# Mutating a minibinder against a TetR/AcrR family repressor

The target was the TetR/AcrR family transcriptional repressor of the mexJK operon, from Actinomycetes.

Target sequence: MSKRTVYDHFGDKLSLFRSVLRRVDDAMLTTVRTAIEQELTDGRDLREALLAFLQRMTTDAVPSPTYATFRRLNARAASAPRLPDRSGEERVRLLEERFAQLAAAGELEVSDPRRAVQHFNALTMRLVLDAIDGDPAGAVSRSEIQEIITDGVDAFLRAYR

Starting minibinder: MSEFIEILSELISILKELIDEVKEEIRKSGGEDEELKEFLKYLQDLLEILEESLKKAKEKENQ

Predicted complex (target, then binder):
């Protein structure tokens, strides 16, 4: 039975599995939305707001069992039916919307809010996750994470202020 | 947290049923279908991940 035929044959069970897994994604989306709403507020110093957002994400979201489970499943799914990453795209969209508002308020110089979010994530969260994934003992310290996000926010603001 | 434990338990239940169905199809093929065997290994790896996650989630809830 070919790989495509196997997935078609068991597709109903896989669809049910994916629908239940989507509830995990919804929980992660709520965490991101809350962090944006509470930390990236109007009138706050932008550097402080971005750092507080990332501190919340690295303290609350990244270490959570929900996020750890999703990352392990997603890494293993690379050789199987891809689960829709709707939560990931939605998380980018929420931040994109906020960056567009910041640009309209004159806080950022952004012609492409989606690209700005991609750069922001590449300089901050991507590096944090790479550091965590590169340390199978789980010894990455809070101070190391803080250093990564501080350097990343400062680099981002030099490019986008 | 108990909602996350419920979700994990449901995922594990679905996956165990799927594994049983795949094992039955392998048995029907006389153990000769390599694609089904690869799929079974994949599902068993997912099950291991989910069971470890459930164990950790239950331990954290009891702290």
């Amino acid at each position: 039975m070919s790989k495509r035929t196997v997935y078609d044959h068991f597709g109903d069970k896989l669809s049910l599995f994916r629908s239940v897994l989507r509830r995990v994604d919804d929980a992660m989306l709520t965490t991101v939305r809350t962090a944006i709403e509470q930390e990236l507020t109007d009138g706050r110093d932008l550097r402080e707001a971005l750092l507080a957002f990332l501190q919340r994400m690295t303290t609350d979201a990244v270490p959570s069992p929900t996020y750890a489970t999703f990352r392990r499943l997603n890494a293993r799914a690379a050789s199987a039916p891809r689960l829709p990453d709707r939560s990931g795209e939605e998380r980018v969209r929420l931040l994109e919307e906020r960056f567009a508002q910041l640009a309209a308020a004159g806080e950022l110089e952004v012609s492409d809010p989606r690209r700005a979010v991609q750069h922001f994530n590449a300089l901050t969260m991507r590096l944090v996750l790479d550091a965590i994934d590169g340390d199978p003992a789980g010894a990455v310290s809070r101070s190391e994470i803080q250093e990564i996000i501080t350097d990343g926010v400062d680099a981002f603001l030099r490019a986008y202020r | 947290m108990s909602e996350f434990i419920e979700i994990l338990s449901e995922l594990i239940s679905i996956l165990k049923e799927l594994i049983d169905e795949v094992k039955e199809e392998i048995r029907k093929s006389g153990g000769e279908d390599e694609e089904l065997k690869e799929f079974l290994k994949y599902l068993q790896d997912l099950l291991e991940i989910l069971e470890e996650s459930l164990k950790k989630a239950k331990e954290k809830e009891n702290q």

All structures and outcomes here were computed, so treat them as plausible but untested predictions.

## 1. Glu17 to Lys and Glu52 to Asn

We begin with one mutation in each binder helix, Glu17 to Lys and Glu52 to Asn. The starting design had no reliable placement on the target, so neither glutamate had known partners. Predicted affinity was essentially unaltered. The placement remained uncertain, and the starting design stayed as the current lead.

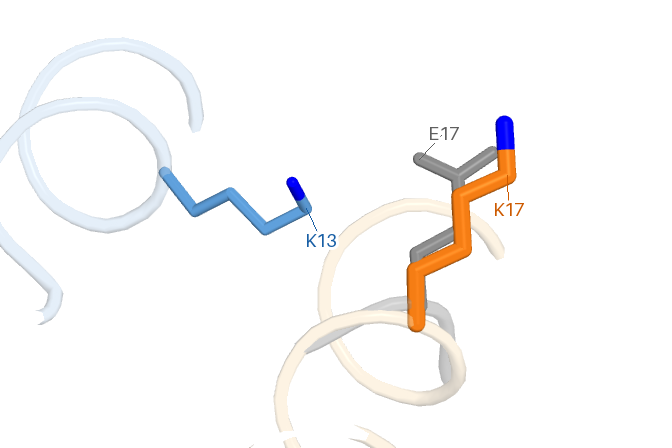
Glu17 to Lys near the target's Lys13, with the old side chain gray, the new one orange and target residues blue. Here and below, any dashes link polar atoms that lie close in one sampled model; only those that persist from model to model count as bonds in the text.

## 2. Leu11 to Ile and Glu17 to Pro

Next came Leu11 to Ile and Glu17 to Pro, both in the first helix, again without known contacts. Per the model, binding moved downward, and the pair was dropped. No dependable complex emerged. Proline disrupts helical hydrogen bonding, which makes it a suspect, but we cannot separate the two mutations.

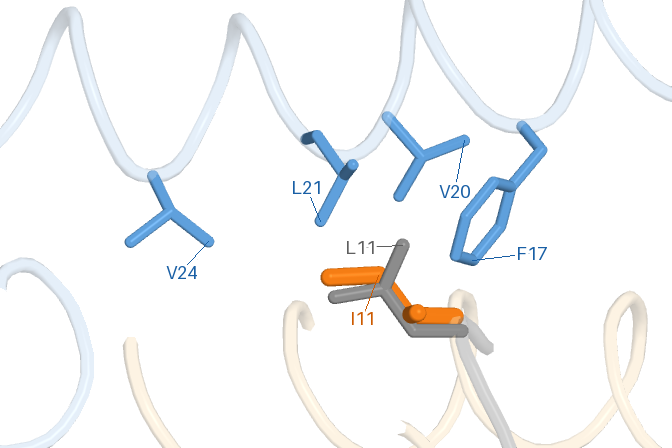
Leu11 to Ile, with the target's Phe17, Val20, Leu21 and Val24.

## 3. Ile7 to Phe

This candidate changed Ile7 to Phe, at another first-helix position with no assignable partners. Its predicted affinity increased, and it became the current lead. Now we had a credible complex, with Phe7 against the target's Val20, Val24 and Thr66. The broad ring probably covered this largely nonpolar patch well enough to anchor the helix.

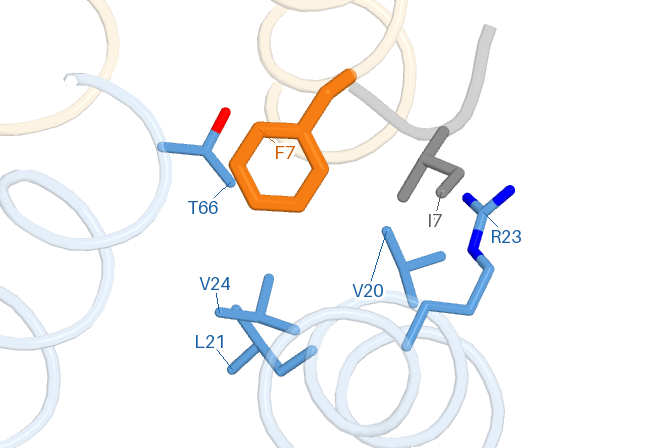
Ile7 to Phe, with the target's Val20, Val24 and Thr66.

## 4. Leu11 to Met

One turn along, Leu11 lay against the target's Phe17, Val20 and Leu21. Relative to the current lead, Leu11 to Met seemed to disfavor complex formation in the model, so leucine stayed. The binder's position became uncertain again. Methionine is also hydrophobic, so leucine's branched, less flexible shape may have mattered.

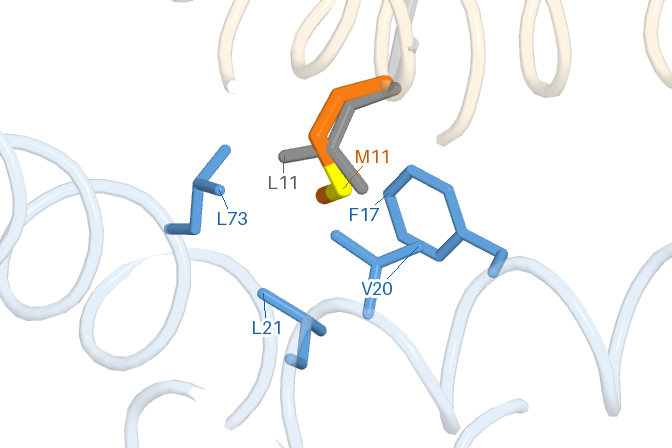
Leu11 to Met, with the target's Phe17, Val20 and Leu21.

## 5. Leu11 to Ile and Ile14 to Ala

Here Leu11 to Ile was paired with Ile14 to Ala. Leu11 sat in the patch we just saw, and Ile14 touched the target's Leu16 and Phe17. So here's the result: the candidate was predicted to bind worse, and was set aside. It had no settled placement. Reshaping one side chain and shrinking its neighbor plausibly loosened the packing around the target's Phe17, though either could be responsible.

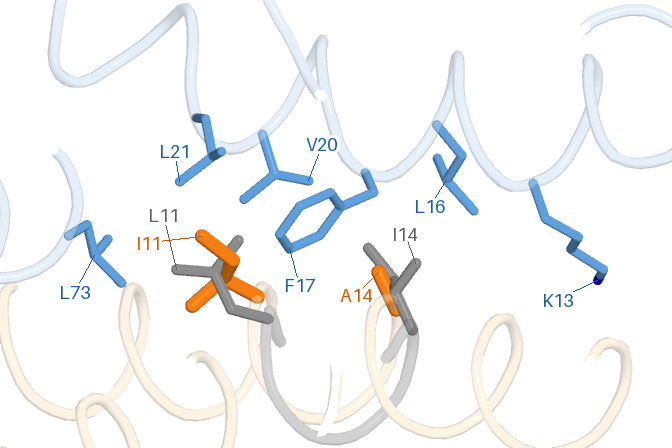
Leu11 to Ile and Ile14 to Ala, with the target's Leu16, Phe17, Val20 and Leu21.

## 6. Glu21 to Asn

Now consider Glu21 to Asn. This first-helix glutamate rested against the target's Phe10 and Lys13, forming a salt bridge with the lysine. Predicted affinity was compromised, and Glu21 was kept. The model could no longer place the binder reliably. Asparagine is shorter and neutral, so it presumably gave up both reach and charge pairing.

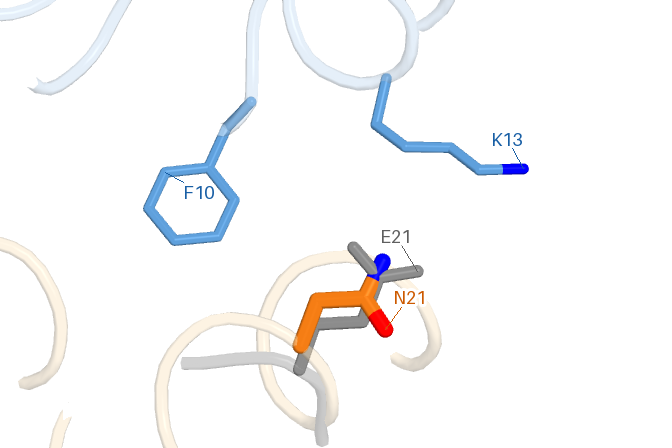
Glu21 to Asn, with the target's Phe10 and Lys13.

## 7. Asp33 to Glu

In the loop between the helices, Asp33 touched the target's Met1 and hydrogen-bonded to its backbone. After Asp33 to Glu, modelled binding moved neither up nor down, and the current lead stood. Glutamate kept the hydrogen bond but lost the packing, suggesting that either acid could serve at this edge.

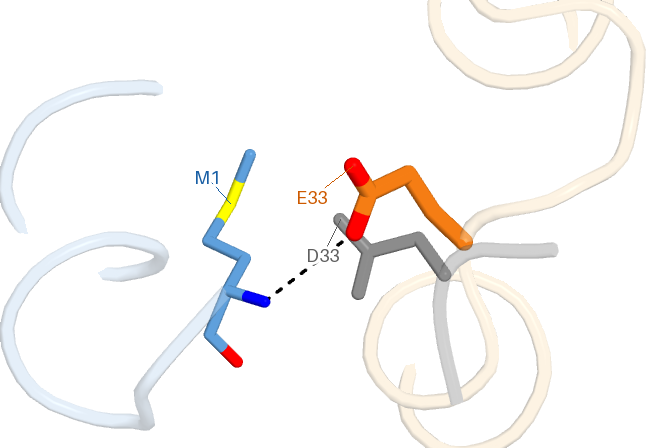
Asp33 to Glu, with the target's Met1.

## 8. Leu15 to Val and Glu25 to Ile

Back in the first helix, we had Leu15 to Val and Glu25 to Ile. Leu15 contacted the target's Phe17, and Glu25 its Phe10. The candidate's predicted affinity decreased, and neither mutation was retained. Its binding position was unresolved. Both new residues branch close to the backbone and suit helices less well, which is one possible explanation.

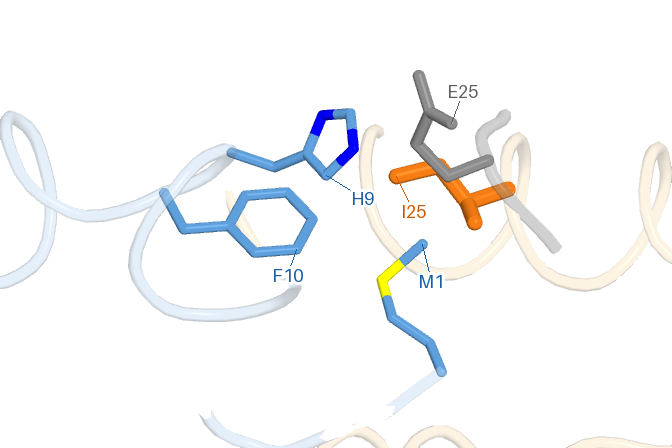
Glu25 to Ile, with the target's Met1, His9 and Phe10.

## 9. Phe7 to His and Phe39 to Ile

This candidate combined Phe7 to His with Phe39 to Ile. Phe7 covered the target's Val20, Val24 and Thr66, while Phe39, in the second helix, met its Val6, Phe10, Leu14 and Arg82. Together the mutations seemed to disfavor the modelled complex, and both phenylalanines stayed. No trustworthy arrangement remained. A more polar ring and a smaller side chain could each have weakened hydrophobic packing.

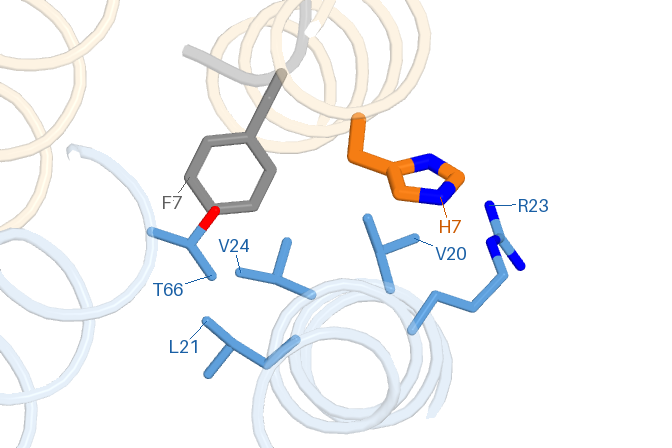
Phe7 to His, with the target's Val20, Val24 and Thr66.

## 10. Glu10 to Asp and Leu50 to Gln

Then came Glu10 to Asp with Leu50 to Gln. Glu10 touched the target's Val20 and formed a salt bridge with its Arg23; Leu50, in the second helix, leaned on its Leu73. Here's how that went: predicted binding was far worse, and the pair was discarded. The model found no convincing complex. The shorter acid may have missed the arginine, or the polar amide may have spoiled a hydrophobic contact, or both.

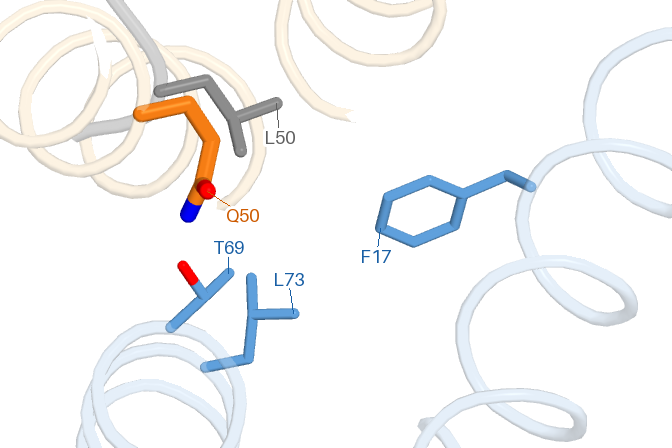
Leu50 to Gln, with the target's Phe17, Thr69 and Leu73.

## 11. Glu38 to Asp

Glu38 to Asp shortened a second-helix acid that lay against the target's Arg82 in a salt bridge. Predicted affinity was about the same, so the current lead was unchanged. Yet Asp38 made no lasting contact, and the binder's Phe39 lost the target's Leu14. That salt bridge, to an arginine in a loop, apparently contributed little.

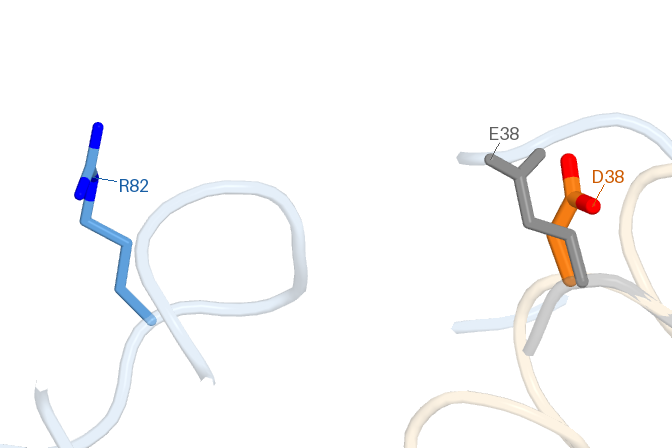
Glu38 to Asp, with the target's Arg82.

## 12. Phe4 to His

Near the binder's N-terminus, Phe4 sat against the target's Pro65, Thr66 and Thr69. With Phe4 to His, modelled binding moved sharply upward, giving a new current lead. His4 still touched Pro65 and Thr66, and now hydrogen-bonded to the side chain and backbone of Thr66. The binder's Phe7 and Leu8 gained contact with the target's Thr69, and its Ser53 switched hydrogen-bond partners from Arg72 to Thr69. A smaller, polar ring probably suited these threonines and let the helix settle.

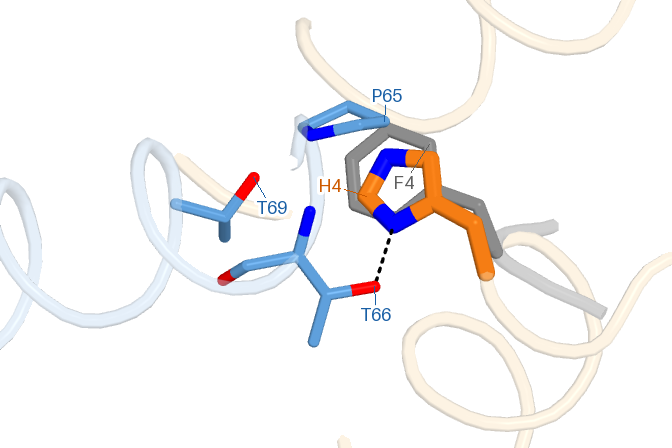
Phe4 to His, with the target's Pro65, Thr66 and Thr69.

## 13. Ile14 to Val

Ile14 to Val removed a single carbon from the side chain touching the target's Leu16 and Phe17. Predicted affinity decreased steeply, and isoleucine stayed. Valine kept both partners, but the binder's Phe7 lost the target's Leu21 and Thr69, and Phe39 lost its Leu14. The smaller residue may have shifted how the whole binder sat, although the local contacts alone don't explain so large a drop.

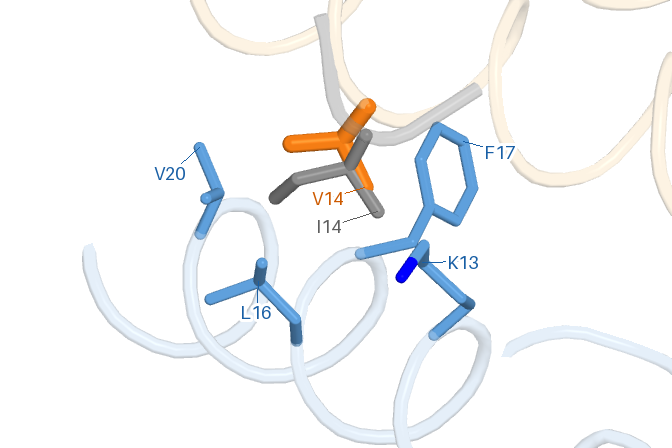
Ile14 to Val, with the target's Leu16 and Phe17.

## 14. Ile14 to Asp

At the same position, facing the target's Leu16 and Phe17, we next had Ile14 to Asp. This seemed to disfavor complex formation strongly in the model, and was not kept. The binder lost any definite placement. Burying a charge against nonpolar residues is costly, and taken with valine, this suggests the site needed both hydrophobicity and isoleucine's bulk.

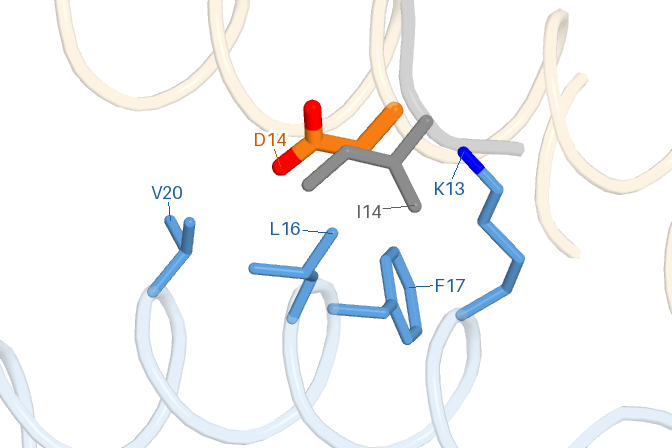
Ile14 to Asp, with the target's Leu16 and Phe17.

## 15. Glu35 to Asp

Early in the second helix, Glu35 touched the target's Met1 and Ser2 and hydrogen-bonded to their backbone. So what about Glu35 to Asp? It was predicted to bind about the same, and the current lead held. Aspartate kept only the contact with Met1. Hydrogen bonds to this probably mobile chain end seemed dispensable.

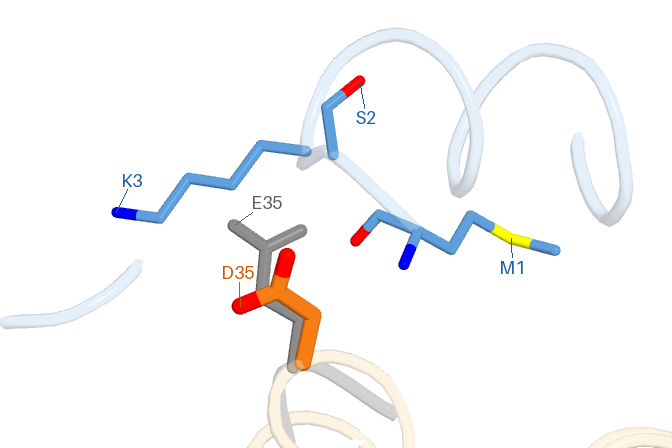
Glu35 to Asp, with the target's Met1, Ser2 and Lys3.

## 16. Leu18 to Phe and Ser53 to Asp

This candidate joined Leu18 to Phe, in the first helix, with Ser53 to Asp, in the second. Leu18 contacted the target's Phe10, Lys13 and Leu14, and Ser53 hydrogen-bonded to its Thr69. Predicted affinity improved, and both mutations entered the current lead.

Phe18 kept leucine's partners and reached the target's Leu83, while Asp53 kept the hydrogen bond and added a salt bridge with its Arg72. The binder's Glu38, Phe39 and Tyr42 gained the target's Ser79, Ala80 and Ala78, respectively. Meanwhile, Phe39 left the target's Phe10 and Leu14, and the binder's Glu17 stopped packing against its Lys13. Fuller packing and charge pairing may both have helped, but neither mutation was tried alone.

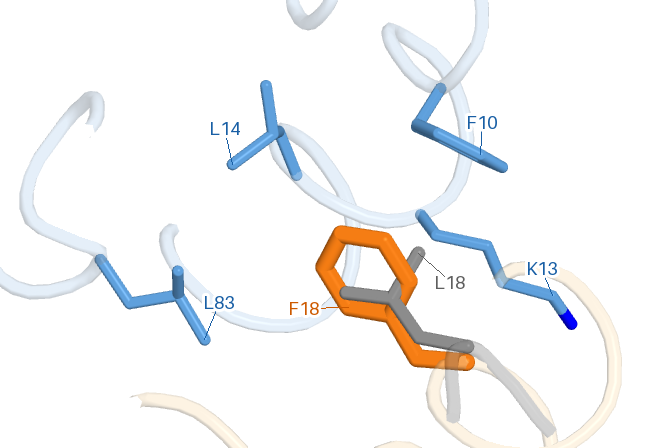
Leu18 to Phe, with the target's Phe10, Lys13, Leu14 and Leu83.

## 17. Leu46 to Gln

In the middle of the second helix, Leu46 nestled among the target's Leu73, Arg76 and Leu83. After Leu46 to Gln, modelled binding moved downward, so leucine remained. Glutamine touched only Leu73, hydrogen-bonding to its backbone. The binder's Ile49 picked up the target's Arg76, but Glu25 lost its His9 and Glu38 its Ser79. The new hydrogen bond probably could not repay the lost hydrophobic packing.

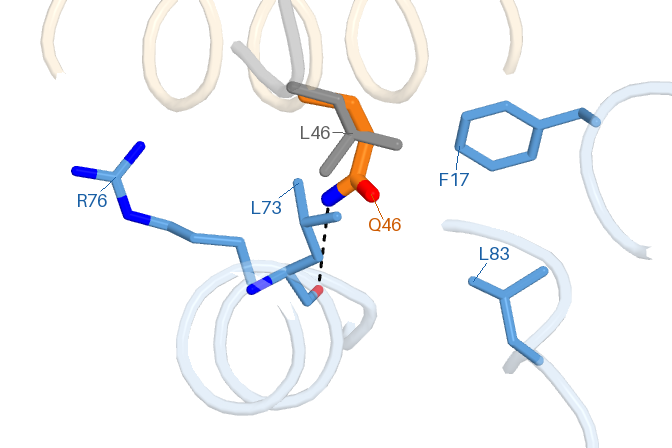
Leu46 to Gln, with the target's Leu73, Arg76 and Leu83.

## What this target wants from a binder

The best design was candidate 16, carrying Phe4 to His, Ile7 to Phe, Leu18 to Phe and Ser53 to Asp. It had a confidently modelled interface and was predicted to bind far better than the start.

Final sequence: MSEHIEFLSELISILKEFIDEVKEEIRKSGGEDEELKEFLKYLQDLLEILEEDLKKAKEKENQ

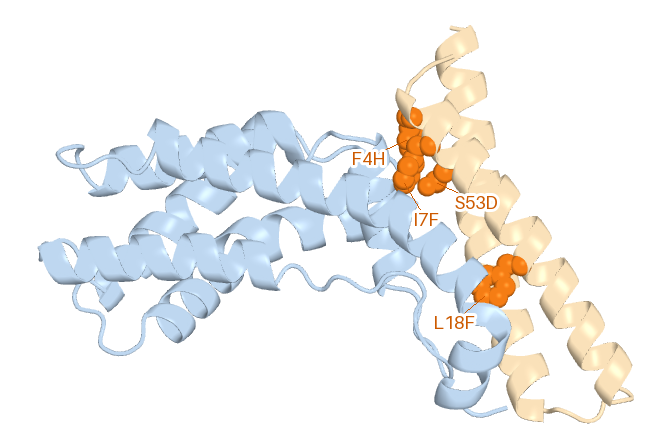
The whole final complex, with the target pale blue, the binder pale orange and side chains that differ from the start as orange spheres.

So what did the predictions favor? First, a closely fitted hydrophobic stripe on the binder's first helix: an aromatic Phe7 over the target's Val20 and Val24, with Leu11 and Ile14 around its Phe17. On the second helix, they favored a nonpolar Leu46 against the target's Leu73 and Leu83. The binder's Phe18, Phe39 and Leu50 extended this surface, though their evidence came only from paired mutations.

Second, they favored matched polar groups along the border: a hydrogen-bonding His4 at the target's Thr66, and a long, acidic Glu21 at its Lys13. The binder's Glu10 and Asp53 paired with the target's Arg23 and Arg72, again without individual tests. At binder positions 33, 35 and 38, either acid served.

The changes to avoid, by these predictions, were those that shrank or reshaped the central hydrophobic side chains, even subtly, or put a charge or polar amide in their place.